Designing a nanobody against Csm2

The target is Csm2, a small subunit of a bacterial CRISPR defense complex. The site examined here combines one face of a helix near its N-terminus with the end of another helix and the loop that follows it near the C-terminus.

Target sequence: MKLTEENYVKTAENVIKKLIQEIEQKKSRIGLVTTSKIRNLLAMTAEIYNDVINSTDERLSQEVIGRINYLKVRVVYEAGREPSVKNFVVGAELLDCLDDIKGSRKQFLLFSRYMEALVAYRKFYGQKDE

Starting nanobody: DVQLQESGGGLVQAGGSLRLSCAASGSVTSMGRMGWWRQAPGKEREFVARIWKGGDINLADSVKGRFTISIDSAENTLALQMNRLKPEDTAVYYCFAFRGGAYWGQGTQVTVSS

All structures and binding effects here come from computation, and none has been measured. Numbering runs sequentially along each chain, without an antibody scheme. Mutated positions always belong to the nanobody, and the residues they touch belong to the target. Each mutant is built from and compared with the working design, the best so far, which is initially the starting nanobody.

We begin with G to K at position 32, R to Q at 33, N to R at 58 and R to Q at 99. In CDR1, R33 packs against the target's I20 and E24, forms a salt bridge with E24 and hydrogen-bonds to the Y125 backbone. G32 grazes Y125 and Q127, N58 grazes Q21, and R99 grazes Q127. This mutant is predicted to bind far less tightly and is dropped. It has no reliable pose, so the cause is unclear, although lysine may crowd the space beside glycine 32.

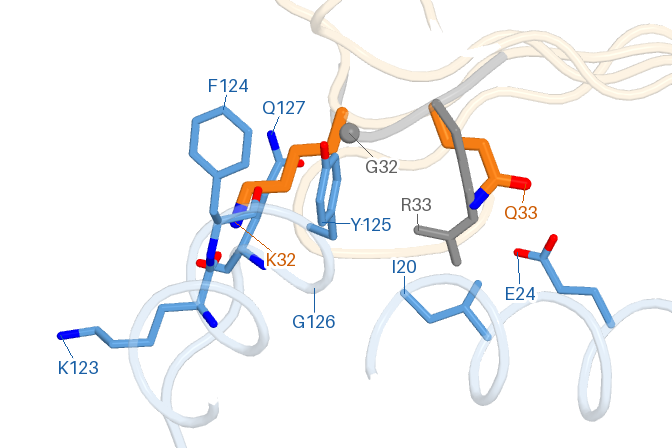
R to Q at 33 and G to K at 32, laid onto the starting pose near the target's I20, E24 and K123 to Q127, with old side chains gray, new ones orange and target residues blue. Here and below, any dashes link polar atoms that lie close in one sampled model; the discussion ignores those that don't recur across predictions.

Next come N to S at position 58, which brushes Q21, and F to L at 96, which rests on E24. Predicted binding falls sharply, and the working design stays. S58 has no stable partner, while L96 still reaches E24. Despite new contacts in CDR3, the nanobody's R50 loses its E24 salt bridge and its R33 lets go of I20 and Y125, suggesting an unfavorable shift in seating.

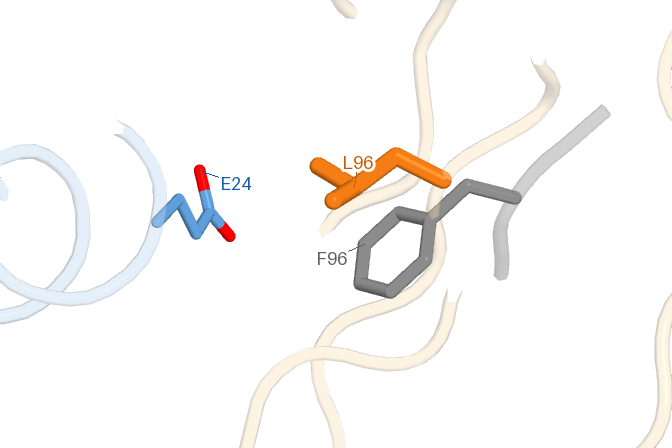
F to L at 96, beside the target's E24.

Now take G to S at position 32, G to N at 54, F to W at 98 and R to N at 99. G32 and R99 lie at the fringe near Q127, G54 has no consistent contact, and F98 rests on G126. These changes help predicted binding, and all four enter the working design. S32 hydrogen-bonds to the Y125 backbone, N54 to E13 and K17, and W98 to the G126 backbone, while N99 stays peripheral. The added hydrogen bonds may explain the gain, but no single mutation can claim it.

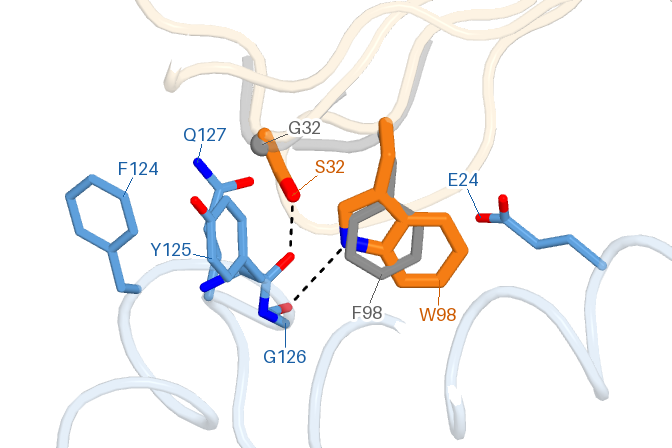
F to W at 98 and G to S at 32, with the target's E24 and F124 to Q127.

The next mutant has R to M at position 33, the arginine touching I20, E24 and Y125, and N to R at 99, beside Q127. It is expected to bind about as tightly as the working design, which is retained. M33 only packs on E24, and R99 remains marginal. The nanobody's framework W37 gains a hydrogen bond to E24, perhaps offsetting the lost salt bridge.

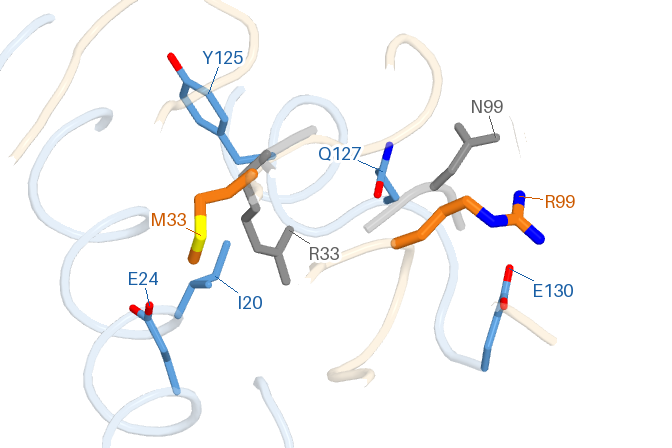
R to M at 33 and N to R at 99, with the target's I20, E24, Y125 and Q127.

Consider M to R at position 31, S to I at 32, N to R at 58 and N to D at 99. S32 bonds to the Y125 backbone, M31 and N99 skim Q127, and N58 skims Q21. Modelled binding drops steeply, and the mutant is discarded. No dependable pose emerges. As in the first mutant, a bulky residue at 32 accompanies R58, so either could be at fault.

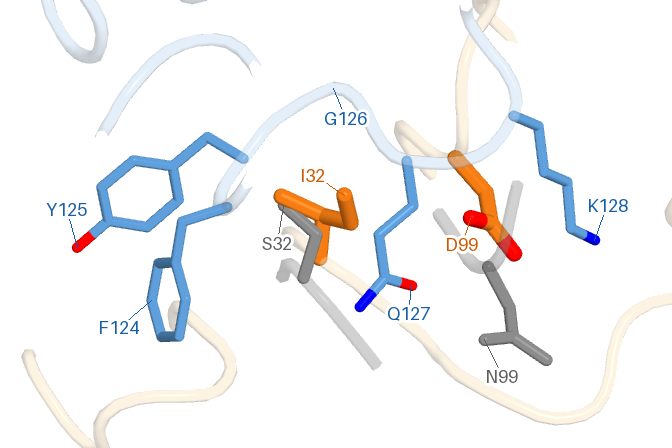
S to I at 32 and N to D at 99, near the target's F124 to K128.

Another mutant combines R to N at position 50, W to Y at 52, K to L at 53 and G to Q at 100. R50 pairs with E24 and bonds to Q25, and W52 lies across K17, I20, Q21 and Y125. K53 rests on F124, and the G100 backbone bonds to Q127. The changes badly hurt predicted binding and are rejected. N50 hardly reaches E24, Y52 keeps only K17 and Y125, L53 loses contact, and Q100 merely packs on Q127. The shorter or smaller CDR2 side chains probably cover too little of the helix.

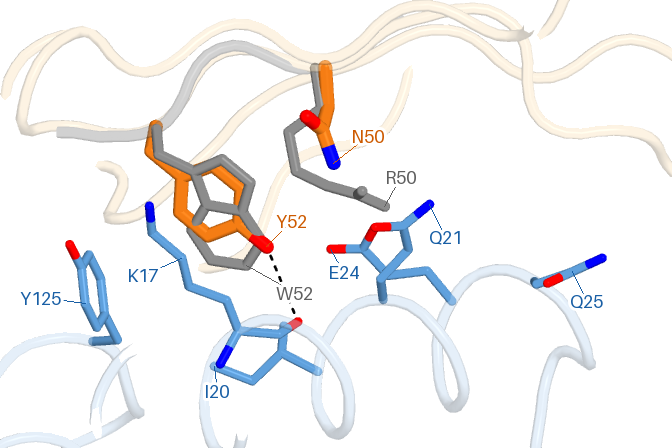
W to Y at 52 and R to N at 50, with the target's K17, I20, Q21, E24, Q25 and Y125.

Then come S to G at position 32, which bonds to the Y125 backbone, and N to R at 99, near Q127. This mutant is predicted to bind much like the working design, which stands. Both new residues touch only lightly, while the nanobody's K53 and N54 settle against Y125. The serine's hydrogen bond appears dispensable.

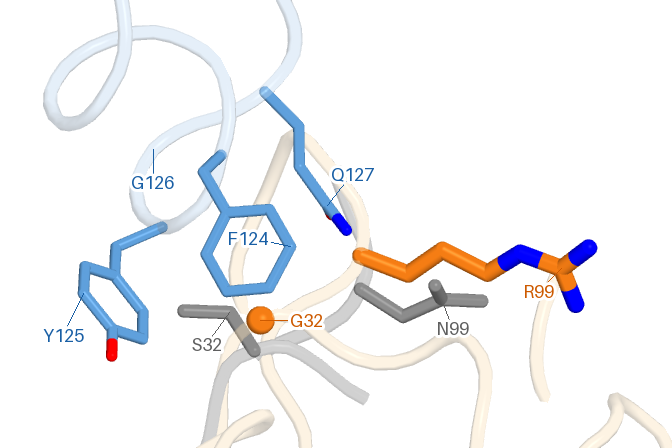
S to G at 32 and N to R at 99, beside the target's F124 to Q127.

Now S to G at position 32 is paired with R to M at 33, replacing two partners of the Y125 backbone and a salt bridge to E24. Predicted binding goes up, and both mutations join the working design. G32 skims the target, M33 packs on E24, and the nanobody's W37 again bonds to E24 and packs on Q25. Each mutation was neutral alongside R99, and the contacts do not explain why this pairing does better.

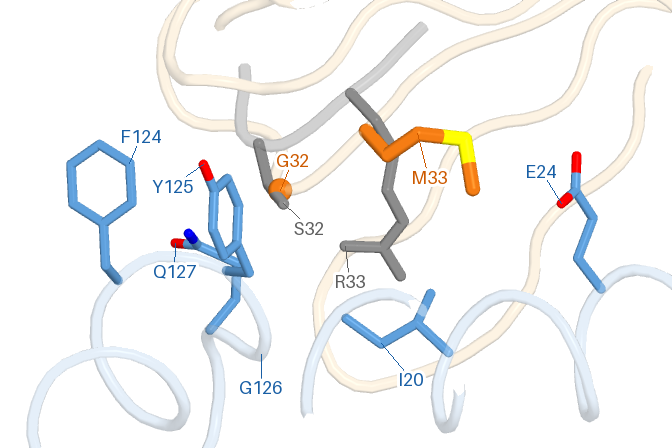
R to M at 33 and S to G at 32, with the target's I20, E24 and F124 to Q127.

In CDR3, we try W to L at position 98 and N to D at 99. W98 now covers I20, I23, L32 and G126, while N99 brushes G126 to K128. The pair hurts computed binding and is set aside. D99 gains a salt bridge to K128, but L98 reaches only I20. Leucine is probably too small for this hydrophobic patch.

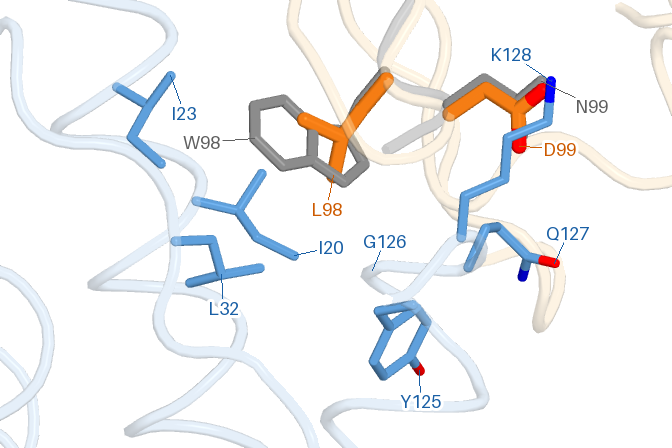
W to L at 98 and N to D at 99, with the target's I20, I23, L32 and Y125 to K128.

Next are D to N at position 56 and F to Y at 96. D56 forms a salt bridge with K17, although it sits near the like-charged E13, and F96 packs on E24. The mutant is expected to bind less tightly and is not kept. N56 only grazes K17, while Y96 still meets E24. Losing the charge pair is a plausible cause, though the added hydroxyl may also matter.

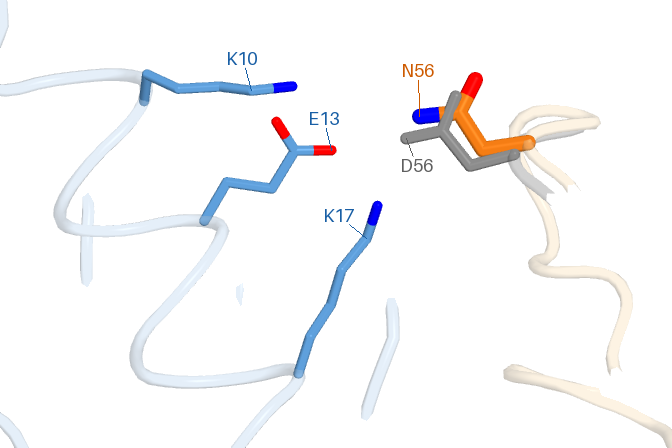
D to N at 56, near the target's K10, E13 and K17.

Take N to D at position 54 with W to F at 98. N54 bonds to E13 and Y125 and packs on F124 and Y125; W98 covers the hydrophobic patch and bonds to the G126 backbone. Predicted binding stays put, as does the working design. D54 gains a salt bridge to K17 but faces the negative E13, effects that may cancel. F98 covers the same patch without the hydrogen bond, suggesting that the aromatic surface matters more.

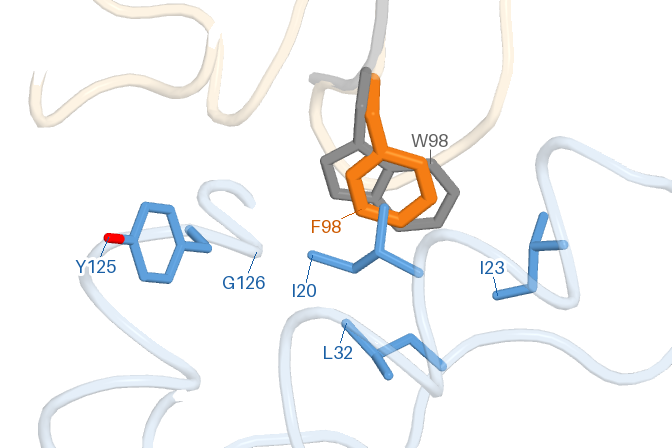
W to F at 98, with the target's I20, I23, L32, Y125 and G126.

Another pairing is R to F at position 50 and F to Y at 96. R50 packs on Q21 and forms a salt bridge with E24, which F96 also touches. These changes are very damaging to predicted binding and are dropped. The pose is uncertain, but phenylalanine cannot balance the charge of E24, which may be the problem.

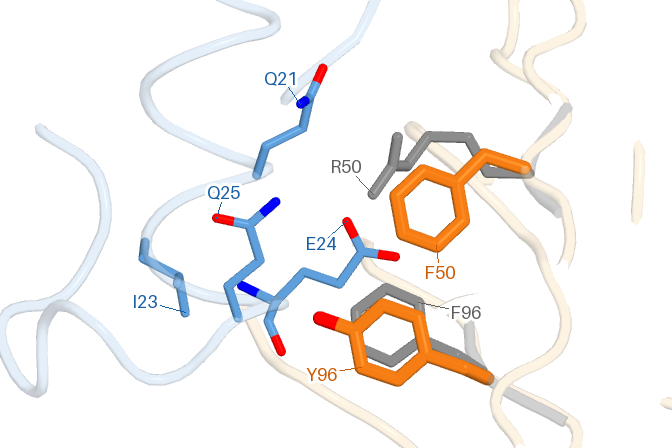
R to F at 50 and F to Y at 96, laid onto the working design's pose near the target's Q21 and I23 to Q25.

Now come W to F at position 98, on the hydrophobic patch, and G to N at 100, whose backbone bonds to that of G126. This mutant is predicted to bind more tightly and becomes the working design. F98 keeps the patch covered. N100 retains the backbone bond, adds hydrogen bonds to R122 and the K128 backbone, and packs on K128 and D129. Since F98 was part of a neutral mutant earlier, the asparagine's polar contacts are the likelier source of the gain.

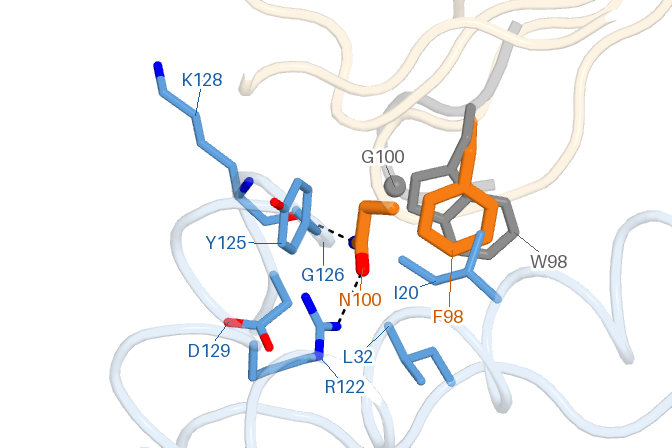
W to F at 98 and G to N at 100, with the target's I20, L32, R122, G126, K128 and D129.

The next mutant has G to S at position 32, which skims F124, Y125 and Q127, and W to P at 52, which spans K17, I20, Q21 and Y125. Modelled binding plunges, and neither mutation is kept. No convincing pose is found. Serine was tolerated before, so suspicion falls on proline, which removes a broad ring and may distort CDR2.

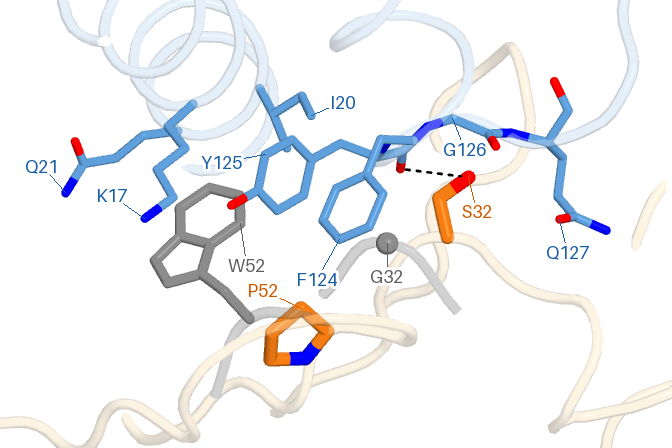
W to P at 52 and G to S at 32, near the target's K17, I20, Q21 and F124 to Q127.

Consider S to V at position 30, K to R at 53, N to Y at 54 and D to L at 56. The S30 backbone bonds to Q127, K53 and N54 lie on F124 and Y125, N54 bonds to E13 and Y125, and D56 pairs with K17. The set greatly hurts predicted binding and is rejected. V30, R53 and L56 make only glancing contact, and Y54 keeps just F124. The combined loss of polar links and packing probably accounts for it.

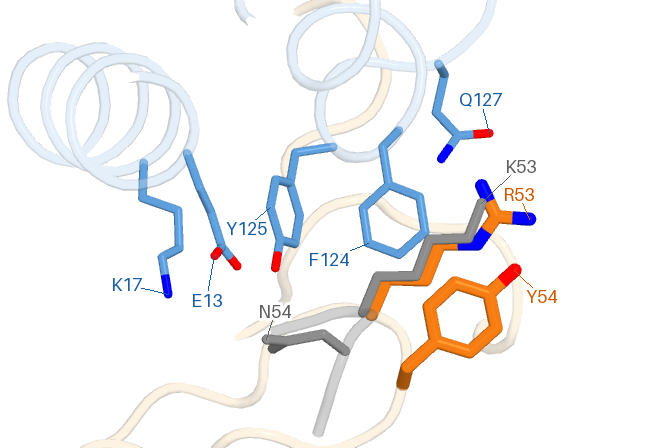
N to Y at 54 and K to R at 53, with the target's E13, K17, F124 and Y125.

Then we have N to Q at position 99, which packs on Q127, and A to F at 102, which grazes I23. The mutant is expected to bind less tightly, so the working design stays. F102 reaches I20, I23 and E24, but Q99 loosens, the nanobody's F98 loses I23, and its S30 loses the bond to Q127. The new ring may compete with F98 for the same surface.

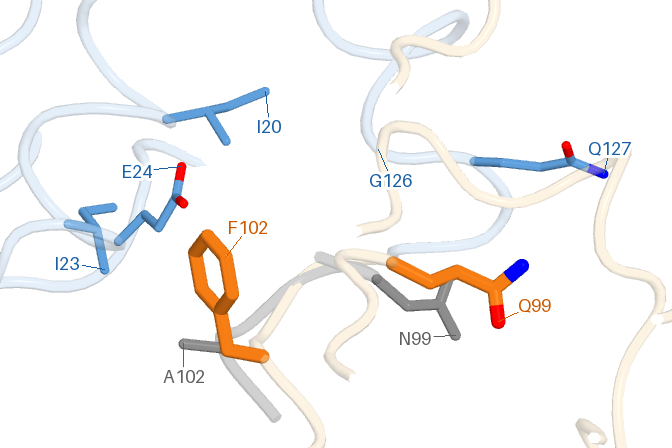
A to F at 102 and N to Q at 99, with the target's I20, I23, E24, G126 and Q127.

Now take W to E at position 52, the ring across K17, I20, Q21 and Y125, and N to F at 100, which links to R122, G126, K128 and D129. Predicted binding goes far down, and the mutant is discarded. Its pose is unreliable. Putting a charge against I20, or an oily ring into the polar loop, could each be responsible.

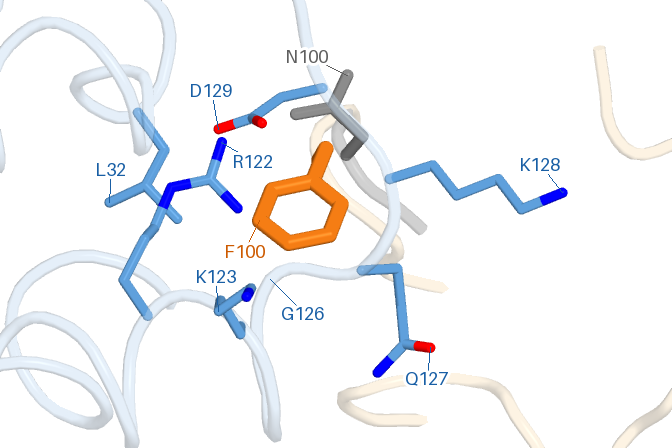
N to F at 100, laid onto the working design's pose near the target's R122 and G126 to D129.

The working design is therefore the best overall, with a confidently modelled interface and far better predicted binding than the start. It carries R to M at position 33, G to N at 54, R to N at 99 and G to N at 100.

Final nanobody: DVQLQESGGGLVQAGGSLRLSCAASGSVTSMGMMGWWRQAPGKEREFVARIWKNGDINLADSVKGRFTISIDSAENTLALQMNRLKPEDTAVYYCFAFNNGAYWGQGTQVTVSS

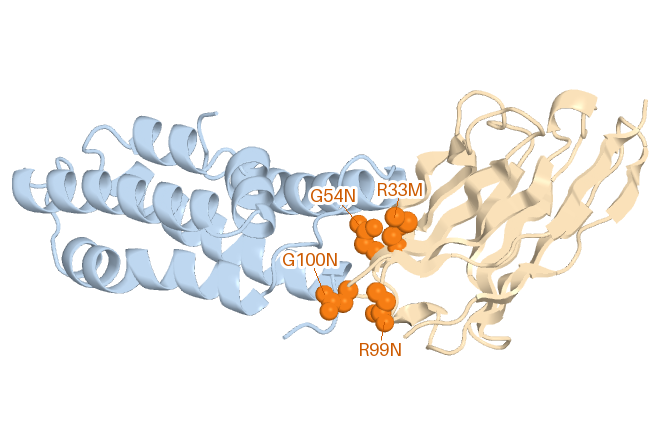
The final complex, with the target pale blue, the nanobody pale orange and side chains that differ from the start as orange spheres.

For this target, the predictions favor two aromatic anchors on the nanobody: W52 across the target's K17, I20, Q21 and Y125, and F or W at 98 over its I20, I23 and L32. The target's E24 suits a salt bridge from R50, surrounded by the nanobody's M33, W37 and F96. At the edges, the models prefer D56 opposite K17, K53 and a small polar residue at 54 against F124 and Y125, and N100 bonding to R122 and the loop backbone.

The predictions argue against replacing the nanobody's R50 or W52, neutralizing D56, shrinking 98 to leucine, or adding bulk at 32 or 102. Because every mutant carries several mutations, these preferences remain inferences about individual positions.